# Side-chain swaps in a minibinder against FliT

The target is the flagellar protein FliT from Janthinobacterium.

Target sequence: MNSNDVLSMYENIAGLTNQMVVAARSEDWESLDALEHQCASAASATQVGTVPALSGSSRMRKLELIKQILANDRAICNITEPWMAQLSRAMPAPRAHR

Starting binder: MSEPERIARELVRELRAKSSDPEEALRNFLSSDKGVDRLERQGADPIQIGWLVRRELRRIRAAQ

Folding the sequences together gives this model.
Amino acid sequence: MNSNDVLSMYENIAGLTNQMVVAARSEDWESLDALEHQCASAASATQVGTVPALSGSSRMRKLELIKQILANDRAICNITEPWMAQLSRAMPAPRAHR
Amino acid sequence: MSEPERIARELVRELRAKSSDPEEALRNFLSSDKGVDRLERQGADPIQIGWLVRRELRRIRAAQ
Repeated sequence: MNSNDVLSMYENIAGLTNQMVVAARSEDWESLDALEHQCASAASATQVGTVPALSGSSRMRKLELIKQILANDRAICNITEPWMAQLSRAMPAPRAHR
Repeated sequence: MSEPERIARELVRELRAKSSDPEEALRNFLSSDKGVDRLERQGADPIQIGWLVRRELRRIRAAQ
């Protein structure tokens, strides 16, 4: 995997997390779950080989993309944690259903 | 256990030991040049590690 492939992967994940923020704000939990799986799948692709070190402007862009992804993740959690906490109080333990 | 999962579990323990808000500590770690450099030296991808650590931190909070 070369430096352009690494940057493209981070750009893809950043785009997916942007869509996740939109889904969370719209309370579209099915879309949010699907996007989370797409993010996990995209992140797993980096394990095909050694992750190359980036330098110069490519490294600066990588750091900017990581910062954006983390900001999106924070926004999603701020939306979902209150509703998850509320659900946990109403249902103290998950149960298997048939 | 995979190598990324092992690295993530070690980082979870470290962040929880050093901070009352380990999710904020994780964000600061991954936003820093030092944090990214440390993970890259271990052959780990910062985004994958961040995902694994965050999922584990949420799992720990839900279990308490």

Every structure and binding outcome here is a prediction from modeled target–binder complexes, not a measurement.

1. The first variant is p.Asp33Glu + p.Gln48His. Binder Asp33, on helix 3, forms a salt bridge with target Arg59, while Gln48, on helix 4, rests against target Gln47. The variant far outperforms the starting design in silico and becomes the running best. Glu33 keeps the bridge, and His48 adds a hydrogen bond to Gln47. Elsewhere, binder Glu24 and Asp37 pair with target Arg74 and Arg59, and Trp51 meets target Ala40. The richer network probably helps, though neither swap can be credited alone.

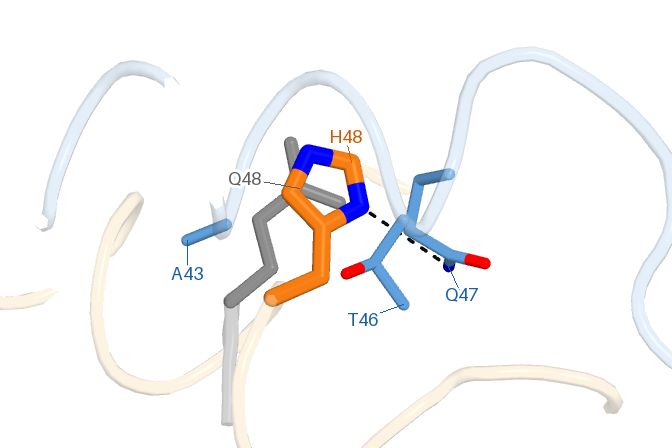
The p.Gln48His swap near target Ala43, Thr46 and Gln47, with the old side chain gray, the new one orange and target residues blue. Only one of the repeated predictions is pictured each time, with dashes for its possible hydrogen bonds; only those that persist from model to model count as bonds in the text.

2. In p.Arg27Gln + p.Ile47Met, binder Arg27 on helix 2 starts out bridging to target Asp73 and lying against Leu70 and Arg74. Ile47, on helix 4, sits among target Tyr10, Ile13, Ile66 and Ile69. In silico, the pair underperforms the running best by a wide margin. The binder shifts, Gln27 only grazes the target, and Met47 misses Ile66. Losing arginine's charge and reach is a plausible cause.

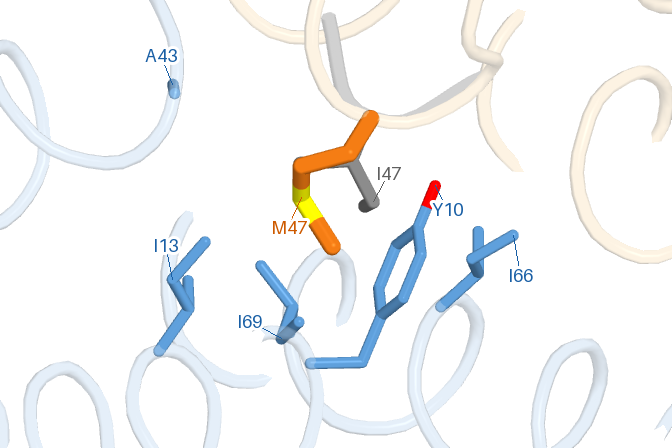
The p.Ile47Met swap with target Tyr10, Ile13, Ile66 and Ile69.

3. Next, p.Val36Ala + p.Glu40Val alters helix 3, where binder Val36 touches target Leu63 and Glu40 pairs with both Arg59 and Lys62. This variant heavily underperforms in silico. No reliable binding arrangement emerges, perhaps because alanine offers less hydrophobic surface and valine cannot answer the two positive charges.

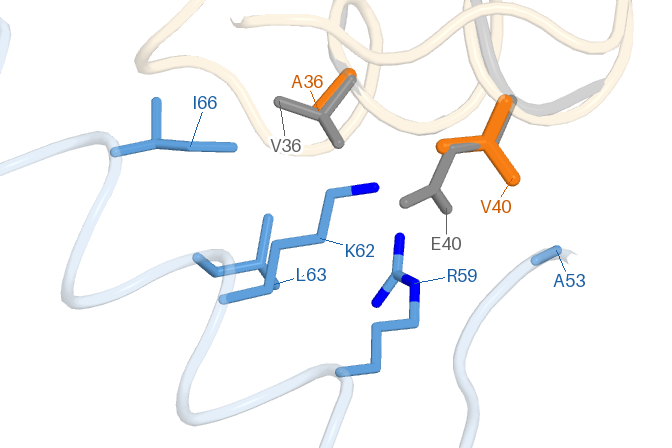
The p.Val36Ala + p.Glu40Val variant overlaid on the earlier pose, beside target Arg59, Lys62 and Leu63.

4. With p.Glu23Lys + p.Leu30Asn, both swaps fall on helix 2. Binder Glu23 brushes target Cys77, and Leu30 leans on target Leu70. The result in silico is severe underperformance. The binder's placement becomes uncertain; I suspect polar asparagine is a poor partner for Leu70, but the charge reversal could also matter.

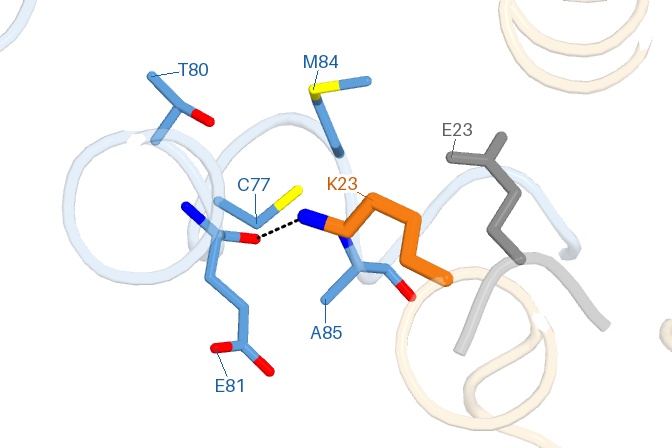
The p.Glu23Lys swap near target Cys77 and Glu81.

5. The single swap p.Ser31Ala changes a helix 2 residue in faint contact with target Lys67 and Leu70. It outperforms the running best in silico and is carried forward. Ala31 touches the same residues just as lightly, and binder Glu23 now lies near the like-charged target Glu81, so the contacts don't explain the gain. Alanine's preference for helices may contribute.

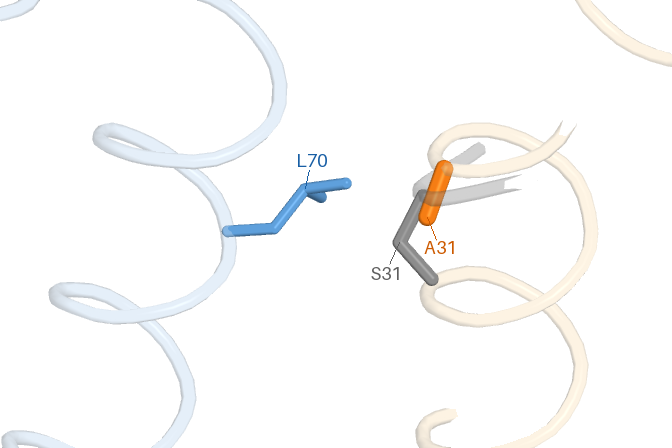
The p.Ser31Ala swap beside target Leu70.

6. The variant p.Glu40Gln replaces the binder acid that bridges target Arg59 and Lys62 with its amide. In silico it underperforms drastically, and no dependable pose remains. Glutamine has nearly the same size and shape, so the negative charge itself appears to be what this site needs.

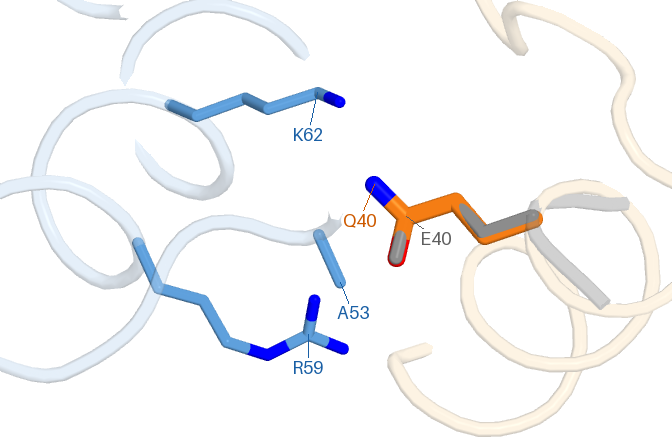
The p.Glu40Gln variant overlaid on the earlier pose, with target Arg59 and Lys62.

7. In p.Glu23Asn + p.Leu30Phe, the outgoing binder residues are the acid near target Glu81 and the leucine against target Leu70. The variant greatly underperforms in silico, with no well-defined complex. Removing a like-charge neighbor ought to be harmless, which points toward phenylalanine fitting poorly, although the swaps are not separated.

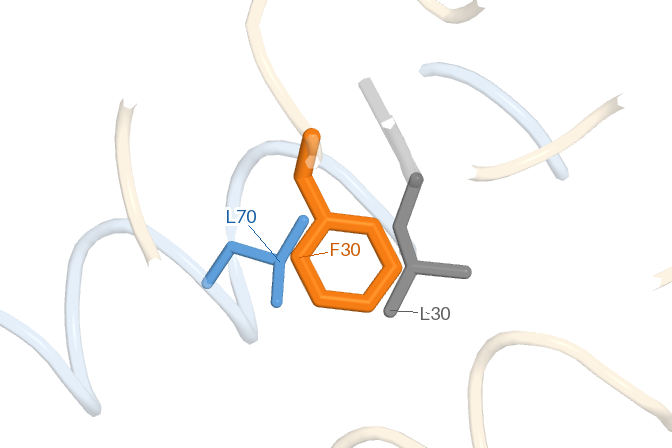
The p.Leu30Phe swap next to target Leu70.

8. Three swaps come together in p.Glu40Lys + p.Asp45His + p.Arg61Ser. Binder Glu40 holds target Arg59 and Lys62, the loop residue Asp45 hydrogen-bonds to target Tyr10 and Thr46, and Arg61 on helix 4 pairs with target Glu81. Together they underperform sharply in silico. The binder cannot be placed with confidence. Lys40 would face two positive charges, which may suffice to explain it.

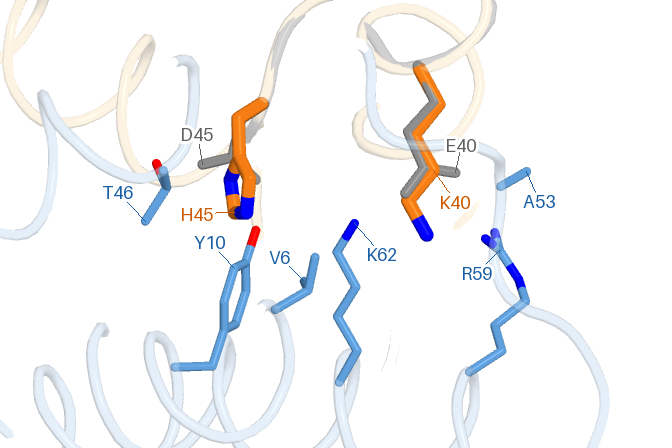
The p.Glu40Lys and p.Asp45His swaps overlaid on the earlier pose, with target Tyr10, Thr46, Arg59 and Lys62.

9. On helix 4, p.Ile47Ala + p.Arg54Lys replaces the binder isoleucine nestled among target Tyr10, Ile13, Ile66 and Ile69, and the arginine that lies against and pairs with target Asp73. This combination outperforms in silico and becomes the running best. Ala47 touches only Tyr10 but gains a backbone hydrogen bond to it, Lys54 keeps the salt bridge, and binder Glu23 no longer crowds target Glu81. Smaller side chains may let the helix seat better.

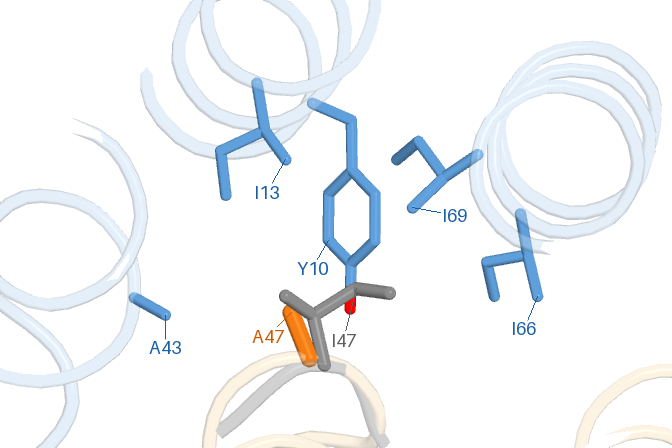
The p.Ile47Ala swap with target Tyr10, Ile13, Ile66 and Ile69.

10. Before p.Glu24Ile + p.Trp51Phe, binder Glu24 on helix 2 pairs with target Arg74, and Trp51 on helix 4 covers target Ala40. The variant underperforms the running best in silico. Phe51 still reaches Ala40, whereas Ile24 finds no consistent partner. The missing salt bridge is the likelier cost, even though binder Arg27 is relieved of its like-charge approach to Arg74.

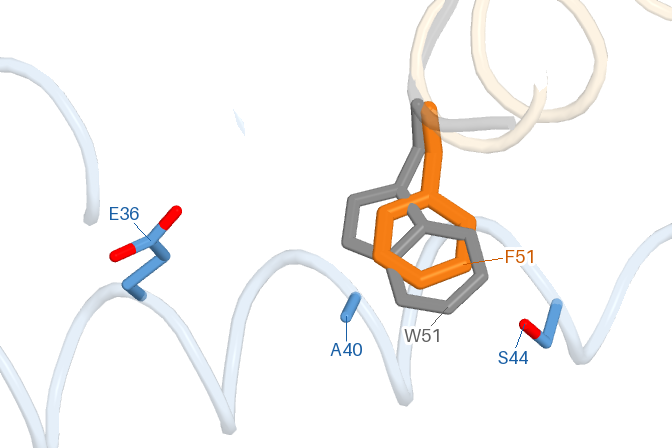
The p.Trp51Phe swap near target Glu36, Ala40 and Ser44.

11. The swaps p.Glu33Met + p.Lys54Arg involve binder Glu33, which bridges to target Arg59 and touches Leu63, and Lys54, the partner of target Asp73. In silico, the variant underperforms by a long way and yields no trustworthy pose. Arginine served at 54 in earlier designs, so suspicion falls on the uncharged Met33, though Arg54 may suit the Ala47 background less well.

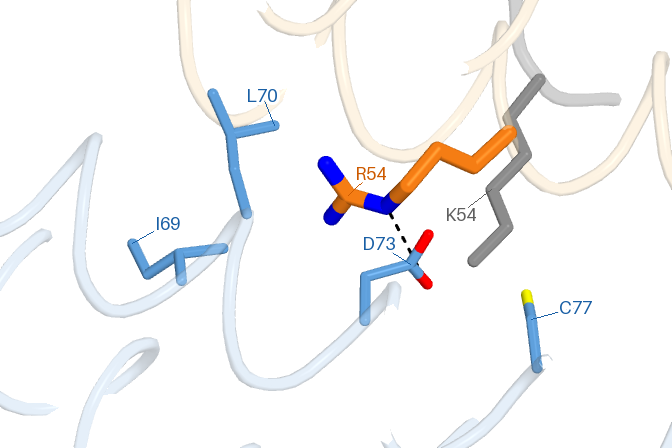
The p.Lys54Arg swap with target Leu70, Asp73 and Cys77.

12. Now p.Asp45His is tried alone. The binder's loop aspartate hydrogen-bonds to target Tyr10 and rests against that residue and Val51. This swap strongly underperforms in silico, leaving the docking unresolved. A bulkier, mostly neutral ring probably cannot reproduce the compact carboxylate's hydrogen bond, and may have hurt variant 8 too.

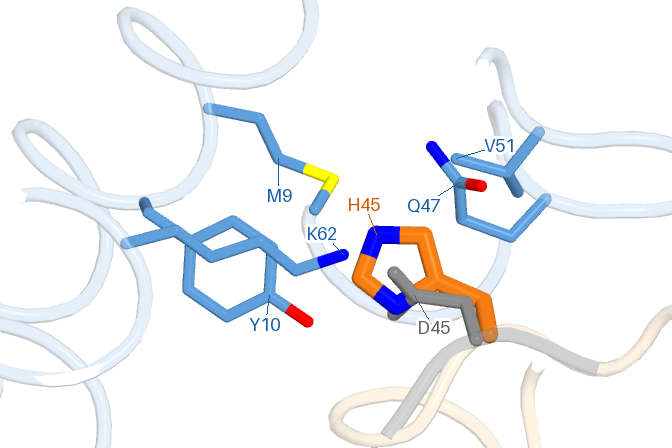
The p.Asp45His variant overlaid on the earlier pose, beside target Tyr10 and Val51.

13. In p.Leu30Arg + p.Ala47Glu + p.Trp51Tyr, the original binder residues contact target Leu70, Tyr10 and Ala40, respectively. The trio falls far behind, underperforming in silico. All three contacts survive, as does the backbone hydrogen bond at 47, and Glu47 also reaches target Ile13 and Ile69, while binder Arg27 leaves Leu70. The likely penalty is placing charges against hydrophobic surface.

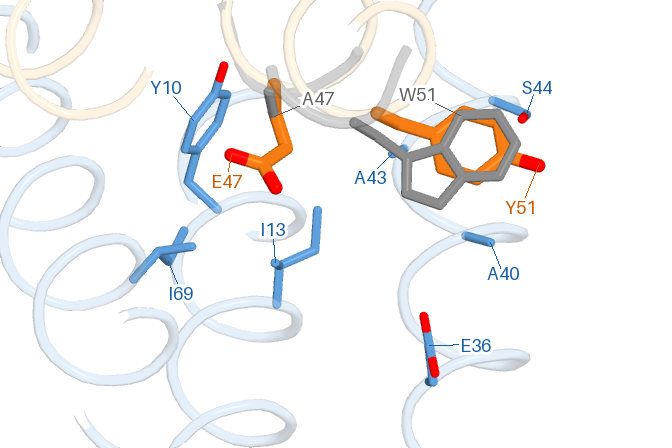
The p.Ala47Glu and p.Trp51Tyr swaps with target Tyr10, Ile13, Ala40 and Ile69.

14. The variant p.Arg27Lys + p.Lys54His + p.Arg58Gly changes both binder partners of target Asp73, of which Arg27 also lies along Leu70 and Arg74. Arg58 merely skims target Cys77. Underperformance in silico is pronounced, and no credible pose is found. Histidine is a weak substitute for lysine's charge, lysine lacks arginine's flat packing face, and glycine may loosen helix 4; any could contribute.

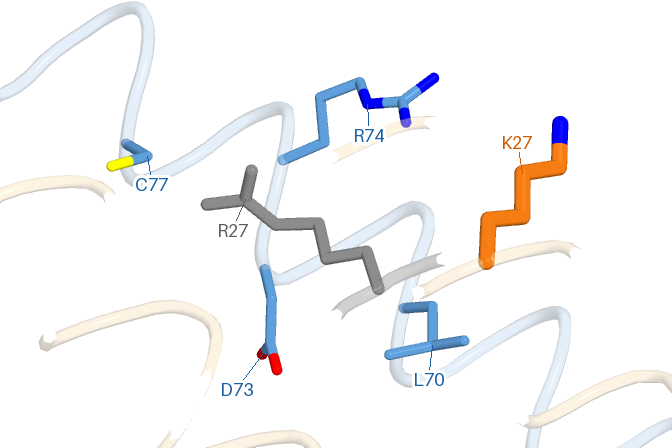
The p.Arg27Lys swap among target Leu70, Asp73 and Arg74.

15. For p.Asp37Glu + p.His48Trp + p.Trp51Tyr, binder Asp37 on helix 3 begins paired with target Arg59, His48 lies across target Ala43, Ser44 and Gln47, and Trp51 sits on Ala40. The variant outperforms in silico and takes over as the running best. Trp48 and Tyr51 keep the same neighbors, while binder residues 33 and 37 both lose their bridges to Arg59. The broader ring at 48 may more than compensate, but that is not isolated. Tyr51 is evidently tolerated, which points to the charged swaps in variant 13.

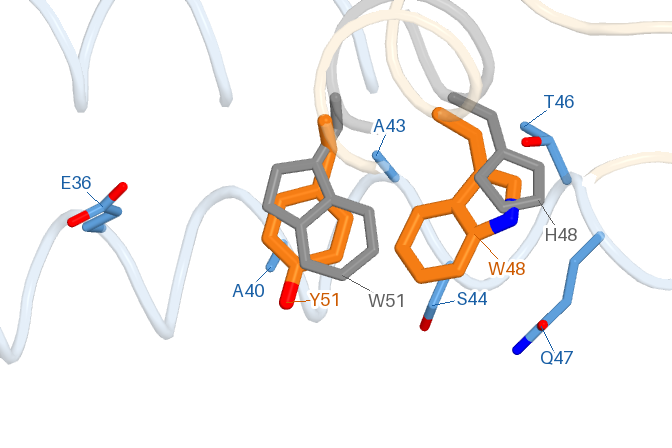
The p.His48Trp and p.Trp51Tyr swaps with target Ala40, Ala43, Ser44 and Gln47.

16. With p.Glu40Arg + p.Lys54Arg, the binder residues replaced are the partner of target Arg59 and Lys62 and the partner of target Asp73. The pair massively underperforms in silico, without a settled pose. Repulsion at Arg40 is the natural reading, consistent with every other loss of this glutamate, although Arg54 again has an unknown share.

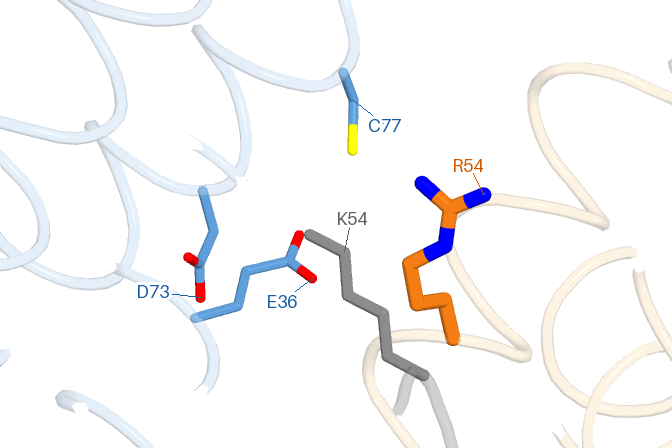
The p.Lys54Arg swap near target Glu36, Asp73 and Cys77.

17. In p.Asp45Ser + p.Trp48Gln + p.Ala63Ser, binder Asp45 starts against target Tyr10 and Thr46, hydrogen-bonding to the former. Trp48 spans target Ala43, Ser44 and Gln47, and Ala63 has no regular target contact. In silico this variant underperforms badly, and its position on the target is unclear. Serine may be too short to replace the aspartate, and glutamine gives up the aromatic surface.

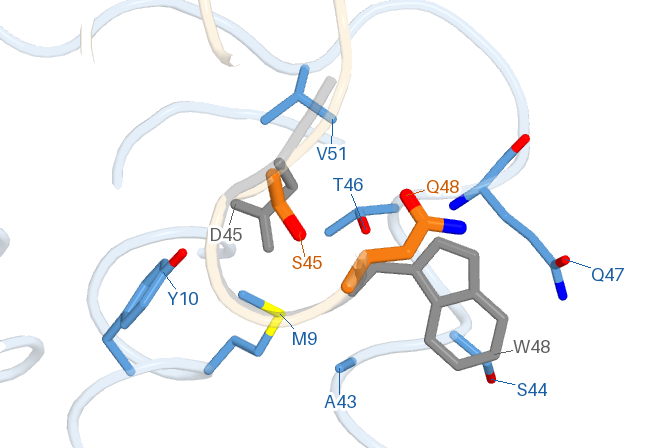
The p.Asp45Ser and p.Trp48Gln swaps overlaid on the earlier pose, with target Tyr10, Ala43, Ser44 and Gln47.

The overall best is variant 15, which far outperforms the starting design in silico and has a confidently predicted interface. Relative to the start, it carries p.Ser31Ala + p.Asp33Glu + p.Asp37Glu + p.Ile47Ala + p.Gln48Trp + p.Trp51Tyr + p.Arg54Lys.

Final binder: MSEPERIARELVRELRAKSSDPEEALRNFLASEKGVERLERQGADPAWIGYLVKRELRRIRAAQ

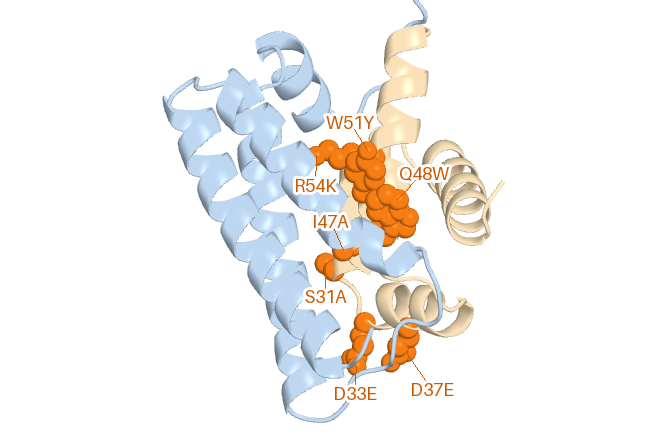
The final complex, with the target pale blue, the binder pale orange and side chains that differ from the start as orange spheres.

The predictions most clearly favor two binder acids, each tested by a single swap: Glu40 facing target Arg59 and Lys62, and Asp45 hydrogen-bonding to target Tyr10. Alanine at 31 is also preferred to serine on its own evidence.

The remaining preferences rest on combined swaps. Target Asp73 appears to want positive partners, here Arg27 and Lys54, and target Arg74 an acid, Glu24. Target Leu70 and Leu63 suit the modest aliphatic side chains of binder Leu30 and Val36, with Glu33 also resting on Leu63. Along helix 4, the models favor a small residue at 47 beside target Tyr10, a broad aromatic at 48 over target Ala43, Ser44 and Gln47, and tyrosine or tryptophan at 51 over target Ala40.

They argue against neutralizing or reversing the charge at binder position 40, replacing Asp45, putting polar or bulky residues at 30, and burying an acid at 47. Extra contacts do not guarantee better predicted binding when their chemistry is mismatched.